Mutations in a nanobody designed against ribosomal protein bL17

The target was large ribosomal subunit protein bL17: MRHGKTGRKLGRTSSHRTAMLRNMVTSFLRYESVKTTDTRAKELRKLAEKMITLGKRGDVHARRQALAVVRDRAVVTKIFNELAERYRDRPGGYTRIIKAGYREGDSAPISIIECVRDISGTQSK

The starting nanobody, numbered sequentially rather than by an antibody scheme, was: QLQLVESGGGLVQAGGSMRLSCAASRNLDNYEVGWHRQAPGKQRELVAKIYSSAPDYADSVKGRFTISRDNTKNTVYLQMNSLKVEDTAVYYCAAEHIFTAKYYWGQGTQVTVSS

All structures here were computed, so every effect on binding is a prediction, not a measurement.

Trial 1. The binder's Ala54, in CDR2, was mutated to Val. The alanine lay against His16 in a target helix and hydrogen-bonded to it through the backbone. Predicted binding was about the same, and the starting design remained the running best. Valine reached the target's Ser15 as well as His16 but lost the hydrogen bond, so the gain and loss may have cancelled.

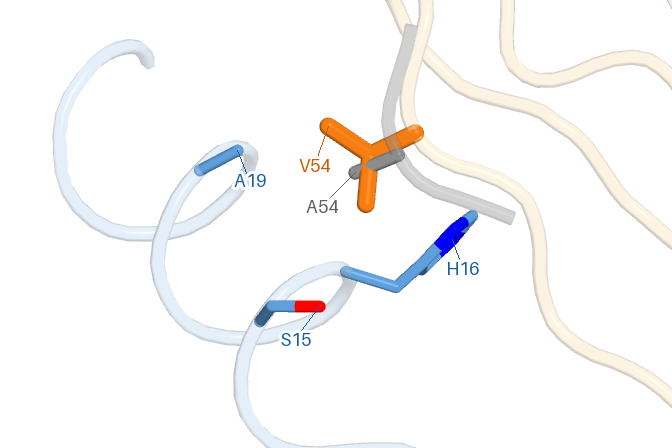
Ala54 to Val, with the old side chain in gray, the new one in orange, and target residues Ser15, His16 and Ala19 in blue. Dashes in these pictures mark polar contacts in a single prediction; the text goes by what most predictions agree on, which may be fewer bonds.

Trial 2. Ala54 to Asn put a polar amide at the same spot beside the target's His16. It came out level with the running best in the prediction and was not kept. Asparagine preserved the backbone hydrogen bond and added contact with the target's Ser15, which suggested that touching Ser15 was worth little.

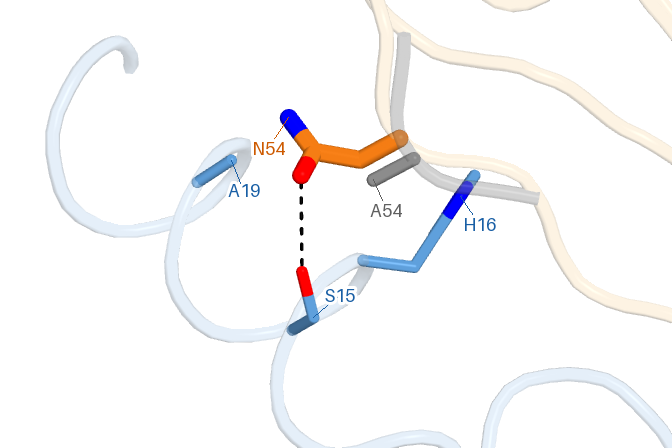
Ala54 to Asn, shown with target residues Ser15, His16 and Ala19.

Trial 3. In CDR3, Ile98 to Tyr replaced a side chain that rested on the target's helical Met20 and Met24. The variant was a far poorer predicted binder and was dropped. It could not be placed reliably on the target, leaving no new contacts to read. The long aromatic side chain may have been too bulky for the space beside the methionines.

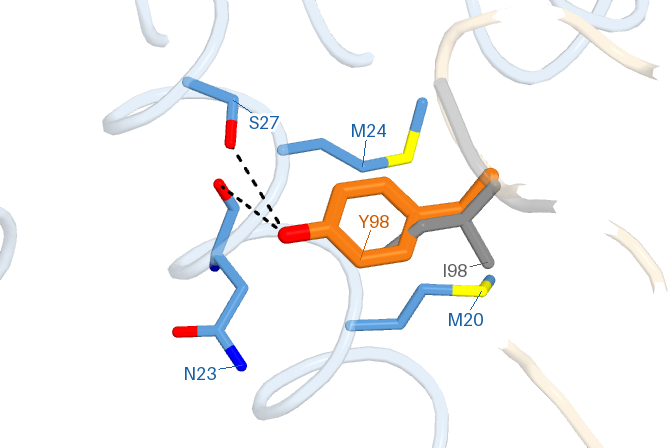
Ile98 to Tyr, with the target's Met20, Asn23, Met24 and Ser27.

Trial 4. Ala58 to Thr changed a CDR2 residue that only grazed Leu10 of the target. Predicted binding hardly moved, and alanine stayed. Threonine made the same glancing contact, probably too far out at the rim for its hydroxyl or methyl group to matter.

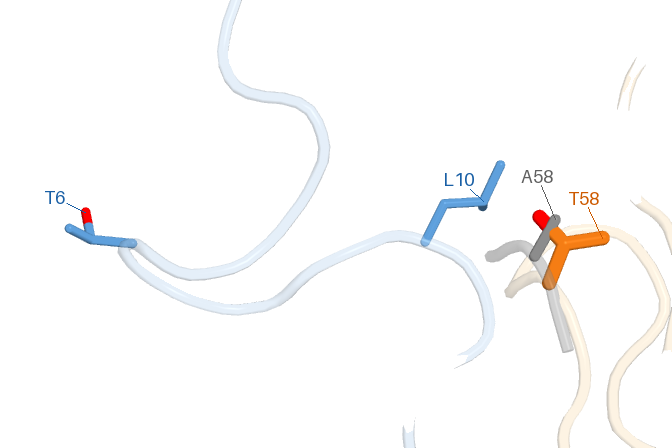
Ala58 to Thr, with target residues Thr6 and Leu10.

Trial 5. Glu32, in CDR1, was mutated to Tyr. The glutamate formed a salt bridge with the target's Arg40, hydrogen-bonded to His16, and lay against both His16 and Met20. This mutation was predicted to diminish binding sharply and was rejected. No dependable bound arrangement emerged. Removing the countercharge to Arg40 and crowding the site with a ring were both plausible causes, and this trial could not separate them.

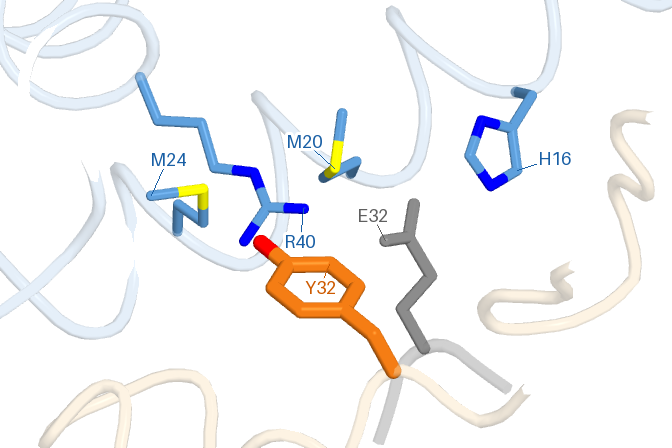
Glu32 to Tyr, with the target's His16, Met20, Met24 and Arg40.

Trial 6. Asp56 to Phe altered a CDR2 residue that touched the target's Leu10, Thr13 and His16 and hydrogen-bonded to Thr13 and the Gly11 backbone. The prediction was essentially unchanged, so the running best stood. Phenylalanine retained only the packing against His16. Either the aspartate's hydrogen bonds contributed little, or a ring against the histidine made up for them.

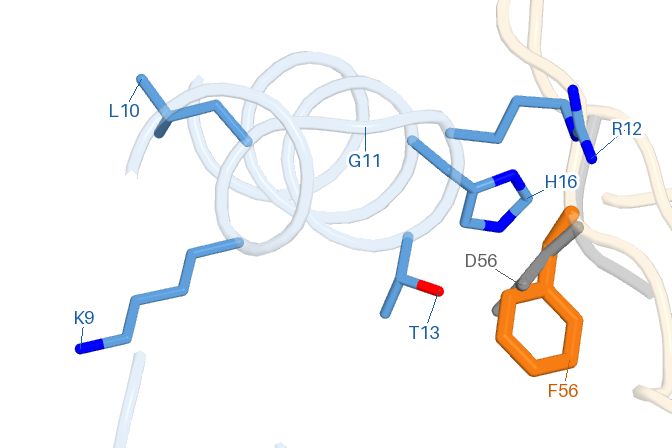
Asp56 to Phe, with the target's Lys9 through Thr13 and His16.

Trial 7. Asp56 to Thr put a short, branched side chain in place of the aspartate that met the target's Leu10, Gly11, Thr13 and His16. Predicted binding was weaker, and the mutation was discarded. Threonine hydrogen-bonded to His16 but kept none of the original packing. Because phenylalanine had shed the other contacts without penalty, lost packing on His16 was the likelier explanation.

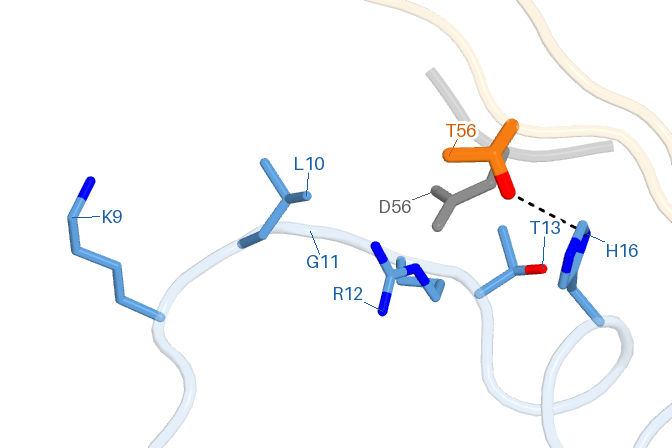
Asp56 to Thr, shown with target residues Lys9 through Thr13 and His16.

Trial 8. Phe99, in CDR3, was mutated to Trp. Its ring sat on the target's helical Asn23, Met24 and Ser27, while its backbone paired with that of Lys35 in a target strand. The variant came out behind in the prediction and was set aside. Tryptophan held the backbone bond and the Ser27 contact, but traded Asn23 and Met24 for the target's Val34. Its larger ring system may have fitted poorly between helix and strand.

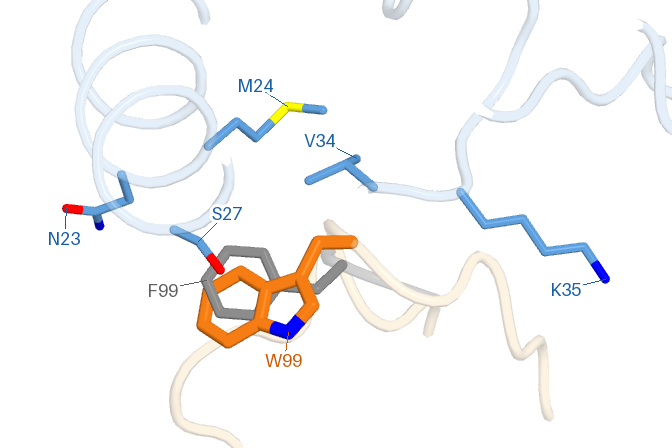
Phe99 to Trp, with the target's Asn23, Met24, Ser27, Val34 and Lys35.

Trial 9. Asp56 to Tyr again replaced the aspartate that bonded to the target's Gly11 and Thr13 and touched Leu10 and His16. It was expected neither to help nor to hurt, and Asp56 remained. Like phenylalanine, tyrosine simply leaned on His16, supporting the inference that this packing mattered more here than a negative charge.

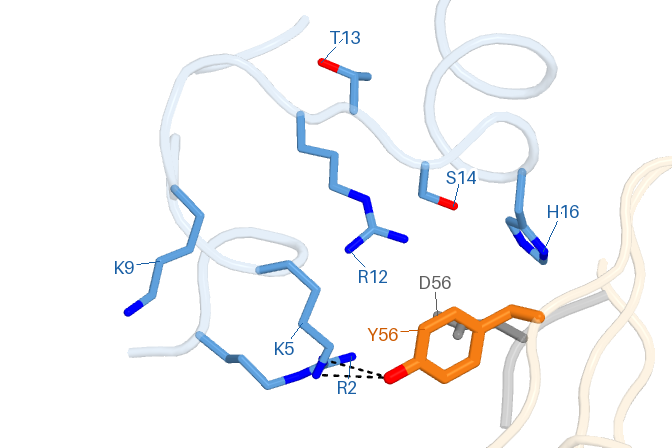
Asp56 to Tyr, with target residues including Lys9, Arg12, Thr13 and His16.

Trial 10. Ile98 to Asn exchanged the hydrophobic residue on the target's Met20 and Met24 for a polar one of similar size. The result was a poorer predicted binder, so isoleucine stayed. Asparagine still touched Met24 and hydrogen-bonded to the target's Asn23, but left Met20. Elsewhere in the binder, Asn30 gained a hydrogen bond to Asn23, and Phe99 shifted from Asn23 and Met24 to the target's Val34. New polar bonds apparently could not replace hydrophobic cover for the methionines. Together with the tyrosine result, this pointed to a need for a compact, nonpolar side chain.

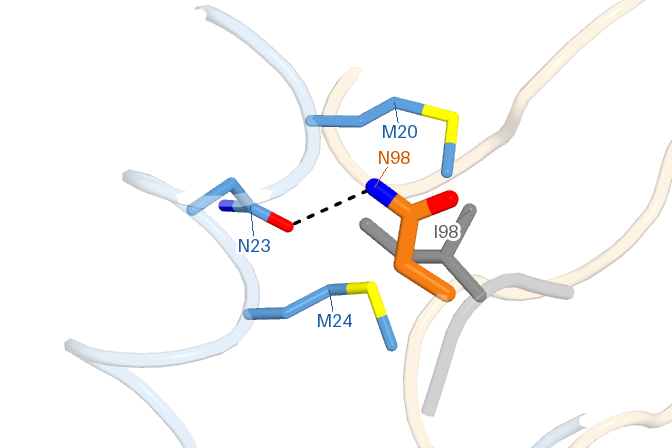
Ile98 to Asn, with target residues Met20, Asn23 and Met24.

Trial 11. Tyr51, in CDR2, was mutated to Met. The tyrosine lay across the target's helical Ala19, Met20 and Asn23 and hydrogen-bonded to Asn23. Predicted binding was much weaker, and the mutation was not adopted. The modelling gave no trustworthy placement for this variant. A flexible methionine probably could not stand in for a flat, rigid ring carrying a hydrogen-bonding hydroxyl.

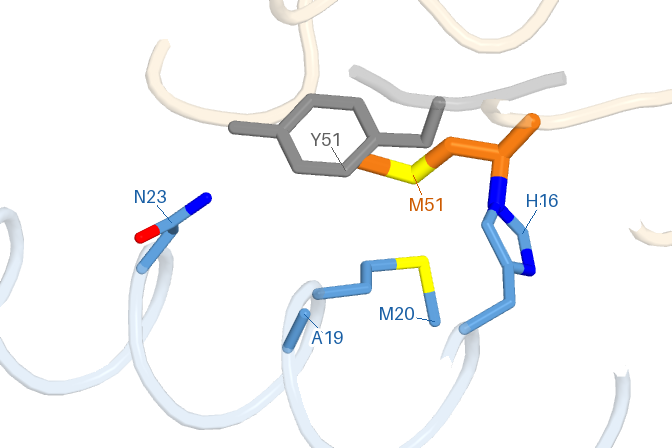
Tyr51 to Met, with the target's His16, Ala19, Met20 and Asn23.

Trial 12. Lys102 to Asp reversed the charge of a CDR3 residue that had no consistent contact with the target. The variant came out ahead in the prediction and became the running best. Asp102 found no lasting partner either, but its binder neighbour Tyr103 now touched Asp106 in a target loop. The mutation may have adjusted the shape of CDR3, or a negative charge may have better suited a target surface bearing Lys35, Arg40 and Arg103. Direct contacts did not settle the reason.

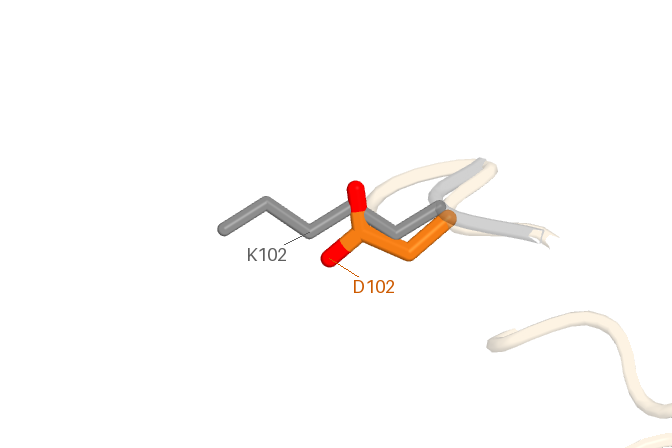
Lys102 to Asp, with no target residue near enough to be drawn.

Trial 13. With Asp102 in place, Ile50 to Leu changed a CDR2 residue that just brushed the target's His16. The mutation was expected to hurt binding and was left out. Leucine brushed His16 in the same way, but the binder's Ala54 lost a contact with the target's Ser15 that it made in the running best. The binder's Lys49 also no longer sat near the target's Arg40. Separating those positive charges would normally be favorable, so the contacts explained the result poorly; the altered branching may have disturbed CDR2.

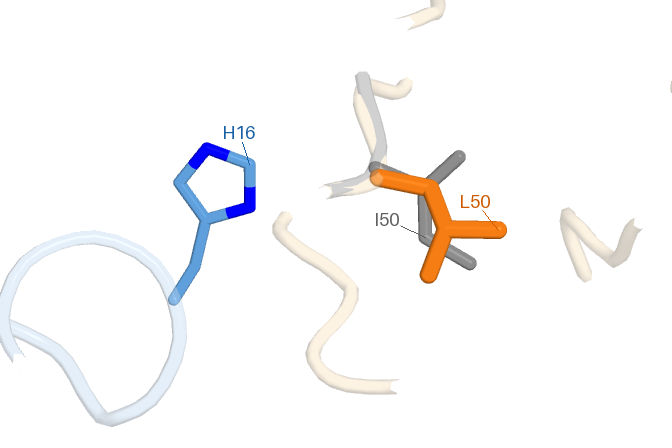
Ile50 to Leu, shown with the target's His16.

Trial 14. Ala54 to Met lengthened a residue that, in the running best, touched the target's Ser15 and His16 and made a backbone hydrogen bond to His16. Predicted binding stayed much as it was, and alanine was retained. Methionine reproduced those contacts without adding any. As with valine and asparagine, the extra atoms seemed to find nothing useful to engage.

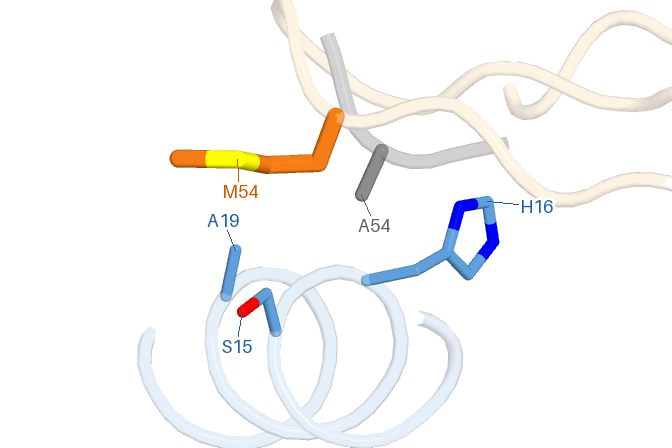
Ala54 to Met, with target residues Ser15, His16 and Ala19.

Trial 15. Tyr57 to Phe removed the hydroxyl from a CDR2 residue with no persistent target contact. The variant roughly tied with the running best in the prediction and was not carried forward. Phenylalanine also stayed out of the interface, so the hydroxyl probably played little part in it.

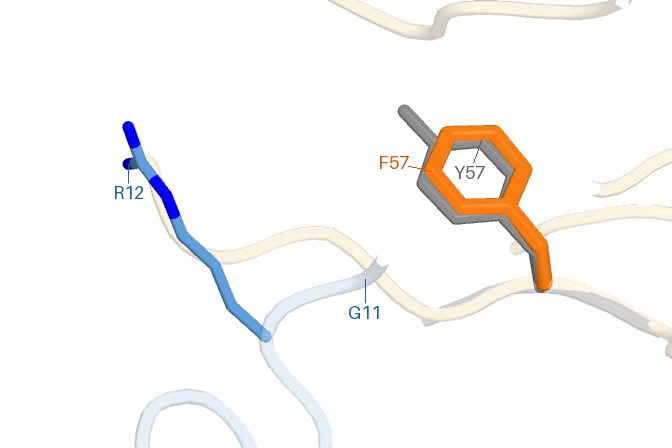
Tyr57 to Phe, with the target's Gly11 and Arg12.

Trial 16. Phe99 to Leu replaced the CDR3 ring that lay on the target's Asn23, Met24 and Ser27, at a position whose backbone bonded to Lys35. This gave a better predicted binder, and Leu99 joined Asp102 in the running best. Leucine kept the backbone bond and settled against the target's Ser27 and Val34, while the binder's Ala54 lost its Ser15 contact. Tryptophan had reached the same partners with the opposite outcome, so the partners alone were no explanation. A smaller side chain may have sat more comfortably between helix and strand.

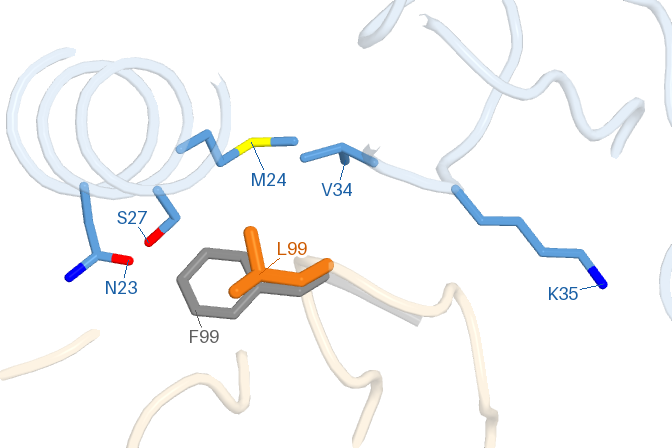
Phe99 to Leu, with target residues Asn23, Met24, Ser27, Val34 and Lys35.

Trial 17. Glu96 to Asp shortened a CDR3 residue that formed salt bridges with the target's Arg40 and Arg103 and also lay against Arg103. The mutation was predicted to boost binding and entered the running best. Aspartate kept the salt bridges but gave up that packing. The binder gained hydrogen bonds from Asn30 to the target's Asn23 and from the Ile98 backbone to the target's Thr36. Its Tyr103 also reached the target's Gly105, while its Glu32 lost touch with Met20. The shorter acid may have let CDR3 seat more closely while still pairing with the arginines.

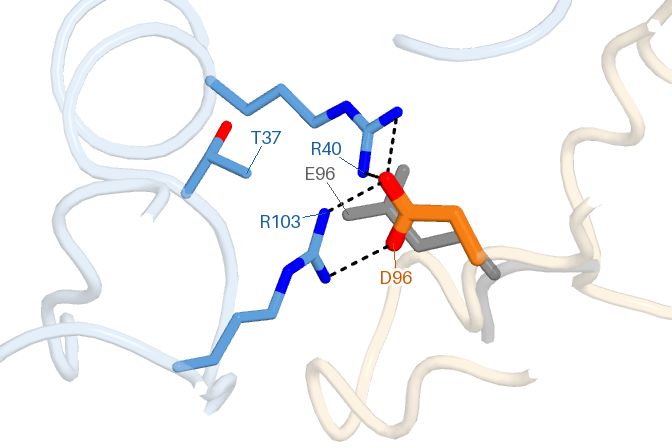
Glu96 to Asp, with the target's Thr37, Arg40 and Arg103.

The best design overall combined Glu96 to Asp, Phe99 to Leu and Lys102 to Asp, all in CDR3. It was a far better predicted binder than the starting nanobody, and its interface was modelled with confidence.

Its sequence was: QLQLVESGGGLVQAGGSMRLSCAASRNLDNYEVGWHRQAPGKQRELVAKIYSSAPDYADSVKGRFTISRDNTKNTVYLQMNSLKVEDTAVYYCAADHILTADYYWGQGTQVTVSS

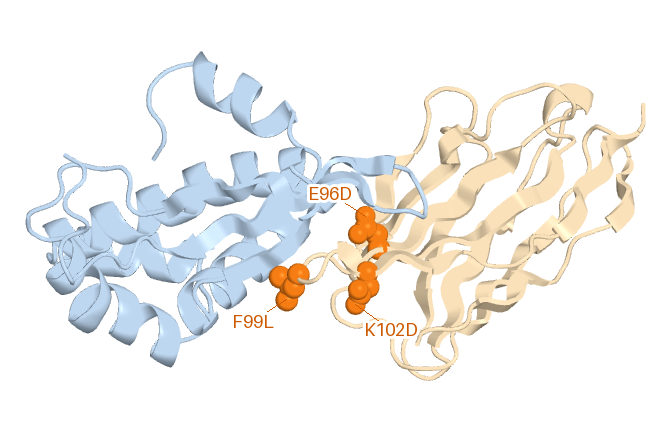
The whole final complex, with the target in pale blue, the binder in pale orange, and the mutated Asp96, Leu99 and Asp102 side chains as orange spheres.

Against this target, the predictions favored acidic binder residues facing the arginines: Glu32 at Arg40, and the short Asp96 at Arg40 and Arg103. Aspartate was also preferred to lysine at binder position 102, despite having no steady partner. Along the target helix, the favored binder side chains were an aromatic hydrogen-bonder, Tyr51, over Ala19, Met20 and Asn23, and medium-sized aliphatic residues, with Ile98 on Met20 and Met24 and Leu99 on Met24, Ser27 and Val34 in the final model.

The backbone of binder residues 99 to 101 paired with the target strand at Lys35, and the binder's Tyr103 and Trp105 covered the target loop around Gly105. These features looked worth preserving, although no trial tested them in isolation. Binder positions 54, 57 and 58 were indifferent to the mutations tried, and position 56 accepted side chains that stayed packed against the target's His16.

The predictions argued most strongly against tyrosine at binder position 32 or 98 and methionine at 51. They also disfavored polar asparagine at 98, bulky tryptophan at 99, threonine at 56 and even the conservative leucine at 50.